# Substitutions in a minibinder against a Eubacteriales flavodoxin-like protein

The target is a flavodoxin-like domain-containing protein from Eubacteriales.

Target sequence: MYGNLRKIVSLNKEAFMKILLLYYSYGGNTHRAARHIQKILGCDVQEILTVTPYSGDYNSVVSQGKREVEEGYEPPVRPFDKDLDHYDTVILGTPVWWYTFAPAVKTVLNAADWNGKTVYPFATNGGWIGHTFRDMKTACAGADVKQGLNIRFDGDQMQTSIAEIDRWTAEIKEE

Starting binder sequence: QKPSPKKRKAVKEFKKGLPEIRKYLEKLLEKGEITEEQFFKAEDALDAALDKFFAGLKVNLPIDR

Predicted complex (target, then binder):
């Protein structure tokens, strides 16, 4: 009947230390980075999906992305399977679009209550991350936003070492 | 519109330089030799330089795929 109090407290601590990997990916780079991180942590995952996926050639999407970022557009996103309110810690992943996070990420950032959460941001980019982490910190008002992971790609080839990703990911586990 | 081989090479070389400058600024911030405000101003300057670079080439800034 009576477990020791230390074991009960430990189990409750582990139950409250839930991690959600929450990310948007346009062409797969952010998805591949997210899958690697998820493999290490074994955490729950929620992909952000726009109701209307971007279509057309790459350059058309680049131009549309510029307008959307400049307008502060929040594209509708599909309902989540995971309830964000059940997670203390969120790993938030985005591709870099025009110096900042993608518009779909803005939709989620503005729809959720970040107060009291811990956020580990990561961003995939080709070498021009801009002010993405600054913007993510501002948008996660009330959260403890940790140092972000800048993941660089050349096209679809990841340039950031697996070791750097693994070191960053290990810090999340320690929290 | 596909950039010329010269334009593609120029983009590649410029992209090598920006990340190295950013790494140096990050080290200065970590050591406390610049403030967070100074770091943000430097970030904005790097973005503006990239804007001018791509505008001069008449090529759109790529987004991550």
């Amino acid at each position: 009947m009576y477990g020791n109090l230390r074991k009960i407290v430990s189990l409750n601590k582990e139950a409250f230390m839930k991690i959600l990997l929450l990310y948007y990916s346009y062409g797969g780079n952010t998805h591949r980075a997210a899958r690697h991180i998820q493999k290490i942590l074994g955490c729950d995952v929620q992909e952000i999906l726009t109701v209307t996926p971007y279509s057309g050639d790459y350059n058309s999407v680049v131009s549309q992305g510029k307008r959307e970022v400049e307008e502060g557009y929040e594209p509708p996103v599909r309902p989540f399977d995971k309830d964000l309110d059940h997670y203390d810690t969120v790993i938030l992943g985005t591709p870099v679009w025009w110096y900042t996070f993608a518009p779909a990420v803005k939709t989620v950032l503005n729809a959720a209550d970040w107060n009291g959460k811990t956020v580990y941001p990561f961003a995939t980019n080709g070498g021009w991350i801009g002010h993405t982490f600054r913007d993510m910190k501002t948008a996660c008002a009330g959260a403890d936003v940790k140092q972000g992971l800048n993941i660089r790609f050349d096209g679809d080839q990841m340039q950031t070492s697996i070791a750097e990703i693994d070191r960053w990911t290990a810090e999340i586990k320690e929290e | 519109q596909k950039p010329s081989p010269k334009k593609r090479k120029a983009v590649k070389e410029f992209k090598k330089g920006l990340p190295e400058i950013r790494k140096y600024l990050e080290k200065l911030l970590e050591k406390g030799e610049i403030t967070e405000e100074q770091f943000f101003k430097a970030e904005d300057a790097l973005d503006a330089a990239l804007d001018k670079f791509f505008a001069g080439l008449k090529v759109n800034l790529p987004i991550d795929r």

All structures and binding effects described here come from computation rather than measurement.

## Candidate 1: D44Y

Introduced into the starting binder, D44Y gives a predicted affinity that is severely compromised. D44, on the binder's second helix, forms a salt bridge with target R134, which neutral tyrosine cannot do. The variant has no reliably modelled pose, so the missing charge is only a likely cause.

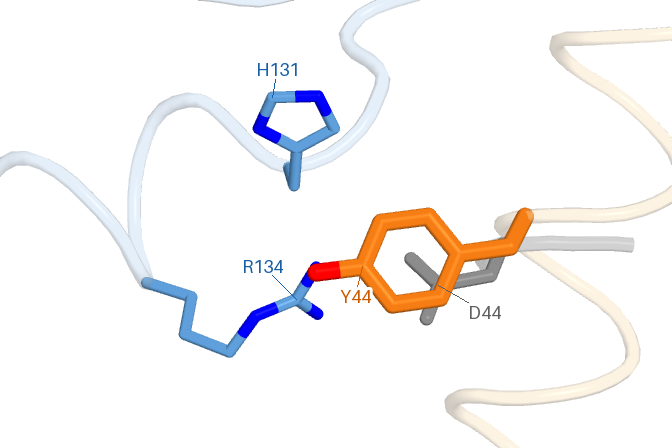
D44Y near target H131 and R134, with the old side chain in gray, the new one in orange and target residues in blue. Throughout, dashed lines are the polar contacts of just the one model drawn; a bond that most other predictions lack is treated as absent in the text.

## Candidate 2: D44L and I63M

In this binder, D44L and I63M sharply reduce predicted binding. Leucine gives up the salt bridge to target R134 and only grazes H131. In the binder's C-terminal loop, methionine keeps most of isoleucine's contacts but stops packing against target Y58. Either substitution could be responsible.

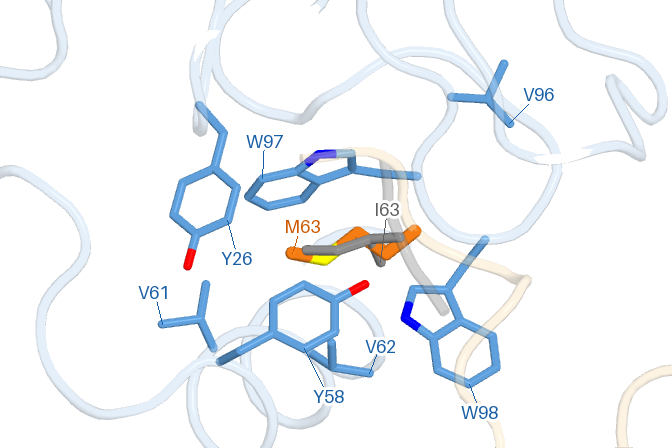
I63M among target Y26, Y58, V61, V62 and W97.

## Candidate 3: L61Y

With L61Y in place, the binder is predicted to fall far short of the starting design. L61, in the C-terminal loop, rests against target W98, Y99 and W128, whereas tyrosine lies against target Y58 instead. The larger, more polar side chain may not fit where leucine sits.

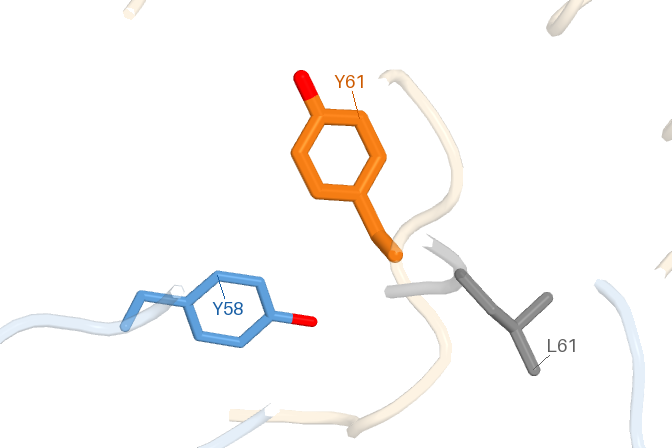
L61Y beside target Y58, with the old binder laid onto the new pose.

## Candidate 4: D47E and L61V

Introduced together, D47E and L61V give a much lower computed affinity. On the second helix, glutamate keeps the contacts with target Y99, reaches W128 and hydrogen-bonds to H131. Valine leaves the target's aromatic cluster and merely brushes Y58. That loss plausibly outweighs the gains, although neither substitution is tested alone.

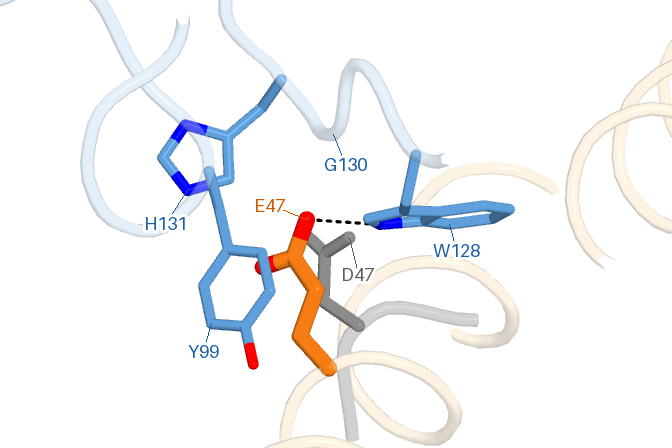
D47E with target Y99, W128, G130 and H131.

## Candidate 5: E43D and D51V

In this binder, E43D and D51V greatly weaken modelled binding. Both lie on the second helix, where E43 forms a salt bridge with target R134 and D51 hydrogen-bonds to target Y99. Aspartate has less reach and valine has no polar side chain, but the variant's placement is too uncertain to show what is lost.

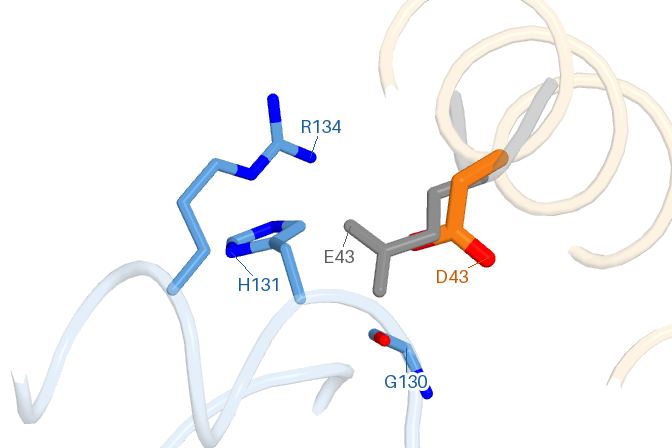
E43D near target G130, H131 and R134, with the variant laid onto the earlier design's pose.

## Candidate 6: P19Y

With P19Y in place, the binder is predicted to outbind the starting design. P19, on the first helix, lies against target R152, and tyrosine keeps that contact while adding a hydrogen bond. Removing a proline may also make the helix more regular. P19Y is carried forward as the best design so far.

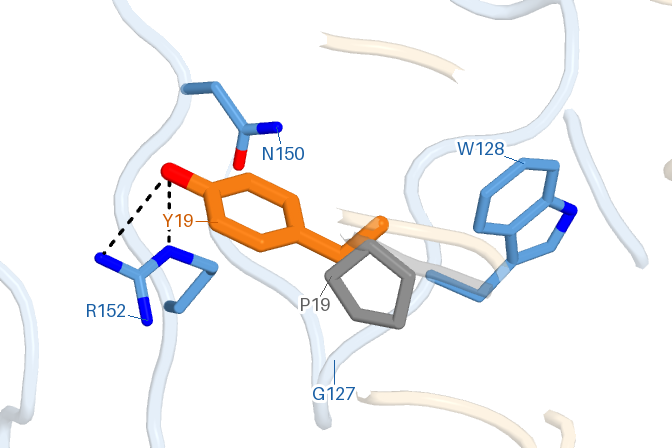
P19Y with target G127, W128, N150 and R152.

## Candidate 7: Y19E and L50I

Introduced into that design, Y19E and L50I give an improved predicted affinity. Glutamate forms a salt bridge with target R152, a natural charge match. On the second helix, isoleucine touches target Y99 and W128 as leucine does, and binder V11 and F54 now reach W128 too. Their contributions cannot be separated, and both substitutions are carried forward.

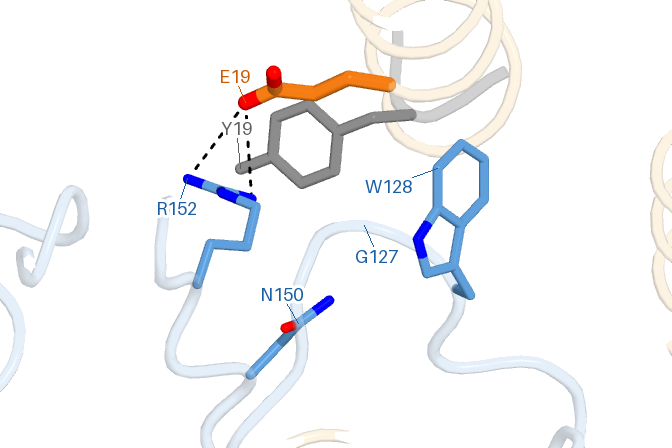
Y19E with target G127, W128, N150 and R152.

## Candidate 8: D51F

In this binder, D51F strongly reduces predicted binding. Aspartate sits against target Y99 and hydrogen-bonds to it, while phenylalanine hardly meets it. Binder D47 also loses its backbone hydrogen bond to that tyrosine. The site seems to need a small polar partner more than another ring.

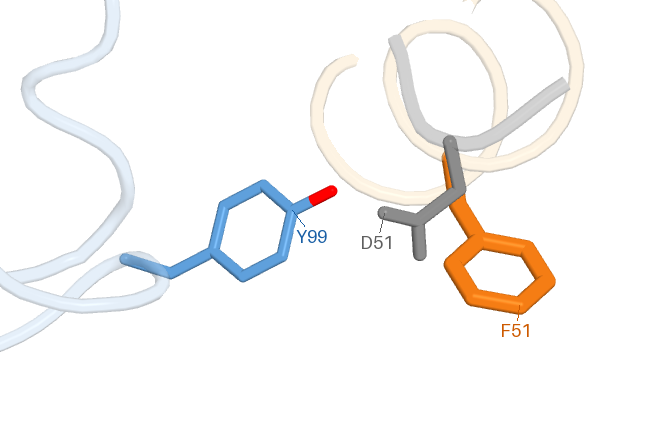
D51F beside target Y99.

## Candidate 9: K15L and L61F

With K15L and L61F in place, the binder is expected to trail the best design so far by a wide margin. K15, on the first helix, hydrogen-bonds to the backbone of target G126 and lies along G126, G127 and W128; leucine retains only the G127 contact. Binder F61 keeps the aromatic partners of L61, so the contacts point toward the lysine without clearing L61F.

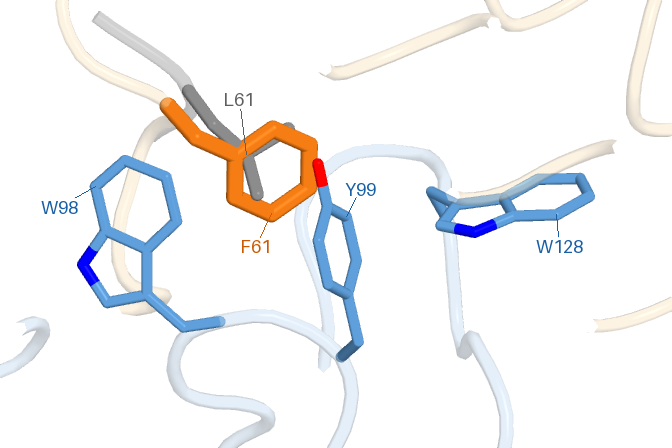
L61F among target W98, Y99 and W128.

## Candidate 10: F40Q and E43H

Introduced into the second helix, F40Q and E43H give a greatly diminished computed affinity. Binder F40 lies against target R134 while E43 pairs with its charge. Glutamine scarcely reaches the arginine, and histidine finds no lasting partner. This suggests that R134 is best served by an aromatic face and nearby acids.

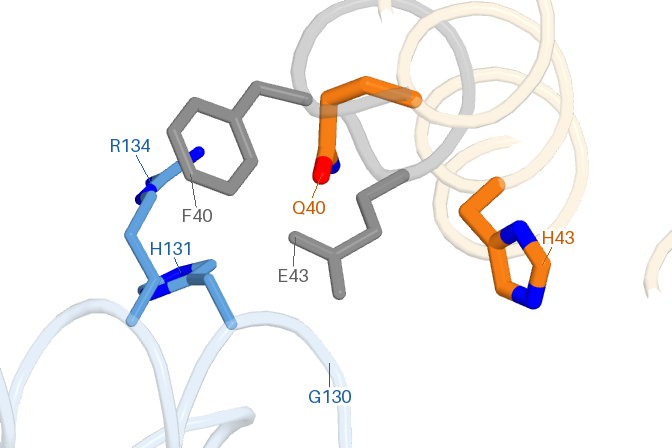
E43H and F40Q near target G130, H131 and R134.

## Candidate 11: I50F and D51L

In this binder, I50F and D51L reduce predicted binding. Phenylalanine still contacts target Y99 and W128, and leucine touches Y99 but cannot keep aspartate's hydrogen bond. The drop is smaller than with D51F, perhaps because leucine preserves some packing, though I50F complicates the comparison.

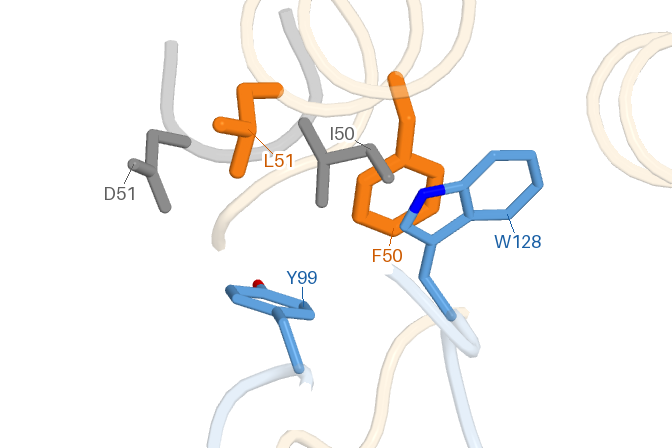
I50F and D51L with target Y99 and W128.

## Candidate 12: E26K and P62H

With E26K and P62H in place, the binder is predicted to roughly match the best design so far. Position 26, on its first helix, has no persistent target contact with either charge. Loop residue P62 touches target W128, whereas histidine meets target V62, W98 and Y99 and forms a backbone hydrogen bond with W98. Binder E19 loses its salt bridge to target R152, possibly offsetting this. Neither substitution is kept from this candidate.

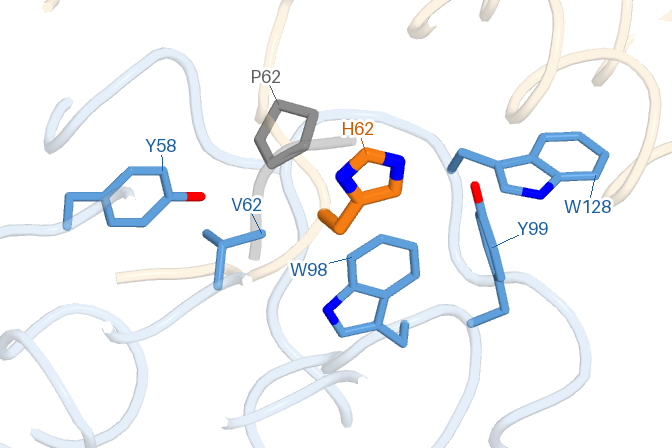
P62H among target V62, W98, Y99 and W128.

## Candidate 13: F54Q and D64Y

Introduced into the binder, F54Q and D64Y give a far poorer modelled affinity. Glutamine, on the second helix, loses phenylalanine's contact with target W128. In the loop, tyrosine keeps the backbone hydrogen bonds to target V96 and W97 but loses aspartate's bonds to N29 and T124. This polar pocket probably suits a compact side chain, although F54Q may share the blame.

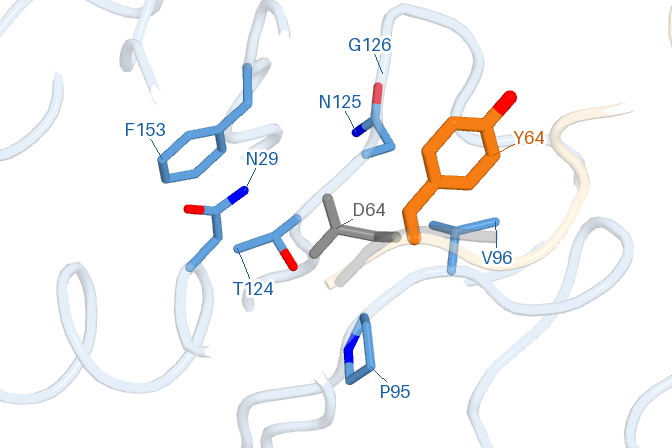
D64Y among target N29, V96, T124, N125 and G126.

## Candidate 14: D47L and P62F

In this binder, D47L and P62F cut predicted binding steeply. Leucine lies against target Y99 and W128 but lacks the backbone hydrogen bond to Y99, and binder D44 loses its salt bridge to target R134. Phenylalanine makes the same contacts as the histidine in candidate 12, so D47L is the likelier cause, though it is not isolated.

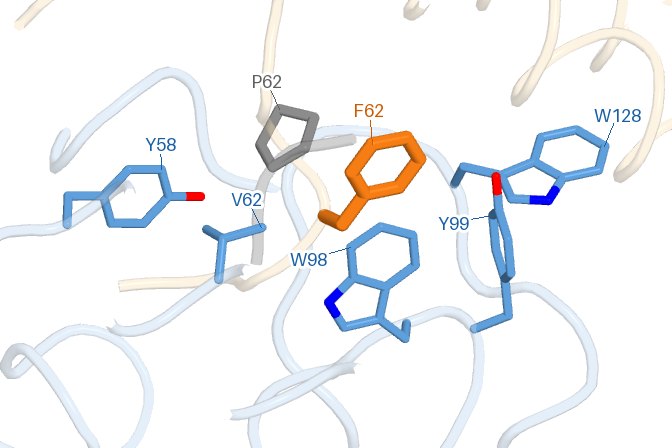
P62F among target V62, W98, Y99 and W128.

## Candidate 15: I50F and I63Y

With I50F and I63Y in place, the binder is predicted to greatly underperform the best design so far. Binder I63 nestles among target Y26, Y58, V61, V62 and W97. Tyrosine touches only Y58 and loses the backbone hydrogen bond to it. Since binder F50 keeps its predecessor's partners, a poor fit at position 63 is the more apparent explanation.

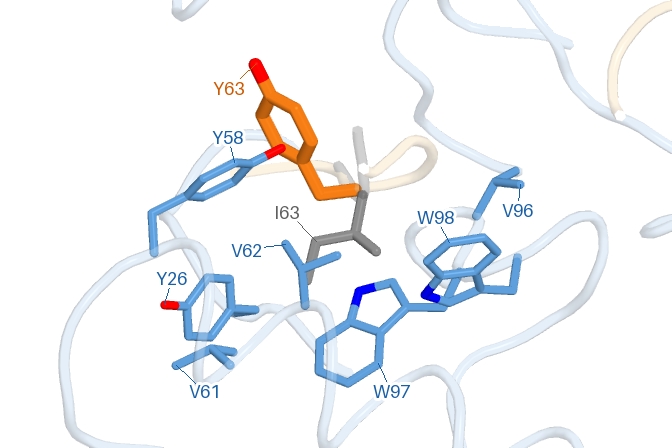
I63Y with target Y26, Y58, V61, V62 and W97.

## Candidate 16: E43I and D44Y

Introduced together, E43I and D44Y give an expected affinity that is heavily compromised. Isoleucine settles against target W128 and G130, and tyrosine against H131, but neither can pair with the charge of R134. The new packing appears to be a poor exchange for the salt bridges.

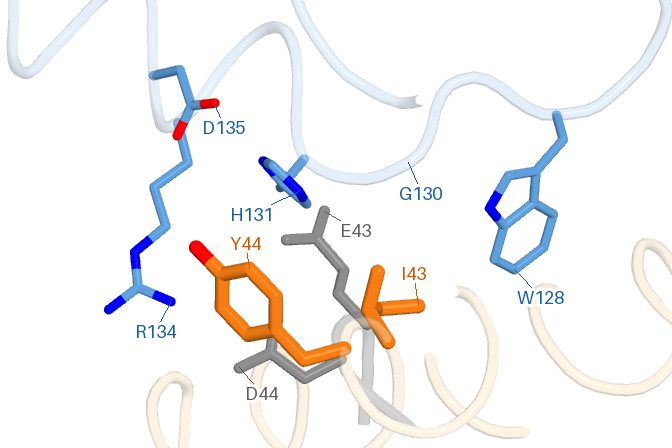
E43I and D44Y near target W128, G130, H131 and R134.

## Candidate 17: K58G

In this binder, K58G leaves predicted binding about the same. Neither lysine nor glycine at this loop position engages the target consistently, which probably explains the tolerance. Binder R65 stops packing against target G27 at no evident cost. The substitution is not carried forward.

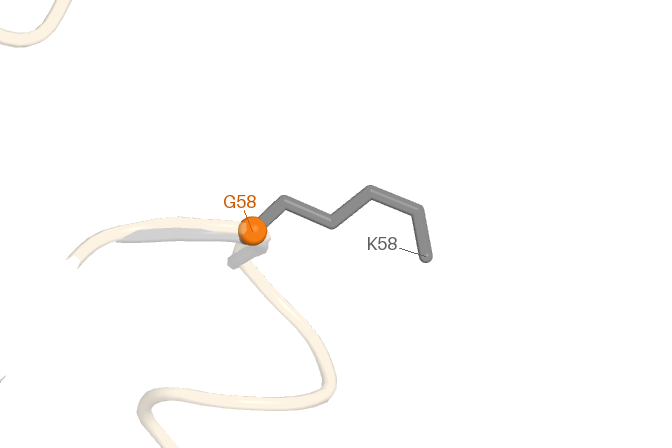
K58G, with no target residue close enough to be drawn.

## Candidate 18: I50L and P62H

With I50L and P62H in place, the binder is predicted to outbind the best design so far. The restored leucine keeps the contacts with target Y99 and W128. Histidine again trades target W128 for V62, W98 and Y99, with a backbone hydrogen bond to W98. Binder K12 gains a salt bridge to target D154, and binder R22 and L46 reach W128. Both substitutions are kept, but P62H brings no net gain alongside E26K, so it cannot be credited alone.

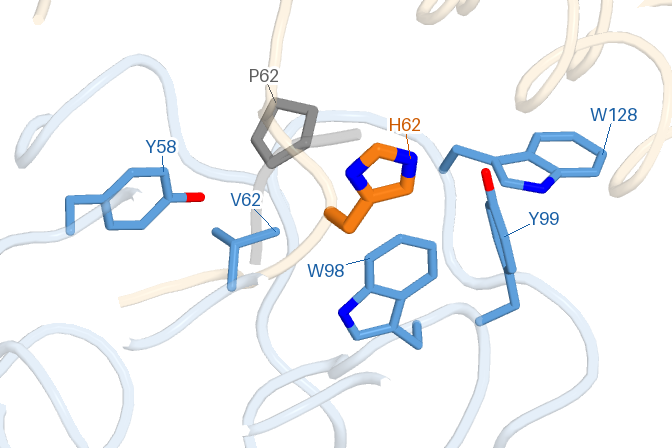
P62H with target Y58, V62, W98, Y99 and W128.

## The resulting design: P19E and P62H

Candidate 18 is the best design overall, with this sequence: QKPSPKKRKAVKEFKKGLEEIRKYLEKLLEKGEITEEQFFKAEDALDAALDKFFAGLKVNLHIDR

It differs from the start only by P19E and P62H, since position 50 returns to leucine. It is predicted to bind far better than the starting design, and its interface is modelled with confidence.

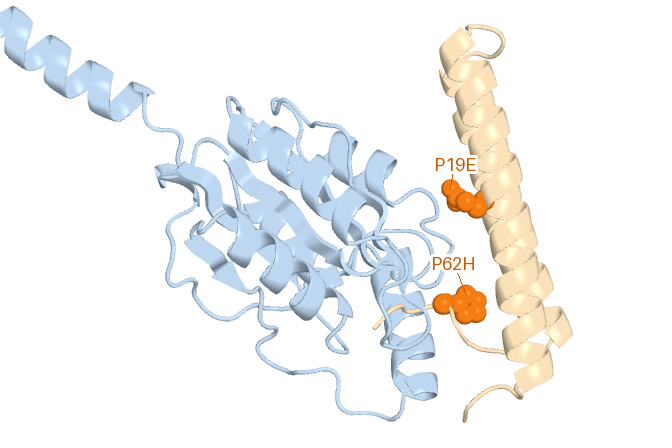
The whole final complex, with the target in pale blue, the binder in pale orange and the P19E and P62H side chains as orange spheres.

## What this target wants from a binder

On the binder's second helix, the predictions favor acids at positions 43 and 44 and an aromatic ring at 40, all meeting target R134. They favor aspartates at 47 and 51 beside target Y99, and leucine or isoleucine at 50 against target Y99 and W128.

In the C-terminal loop, they favor leucine at 61, histidine at 62 when paired with L50, isoleucine at 63 in the target's hydrophobic pocket, and aspartate at 64 near target T124 and N125. The backbone of binder R65 hydrogen-bonds to target G27, G28 and N29.

On the first helix, K12 pairs with target D154, while K15 and R22 hydrogen-bond to the backbone around target W128. Tyrosine or glutamate appears preferable to proline at 19, although E19 does not keep its salt bridge to target R152 in the final model.

The clearest things to avoid are D44Y, D51F and L61Y, each of which greatly weakens predicted binding alone. Paired substitutions also argue, less directly, against hydrophobic residues at 15, 43 or 47 and tyrosine at 63 or 64. Although this target surface is rich in aromatic rings, every candidate that trades an interface acid for a hydrophobic side chain is predicted to bind less well.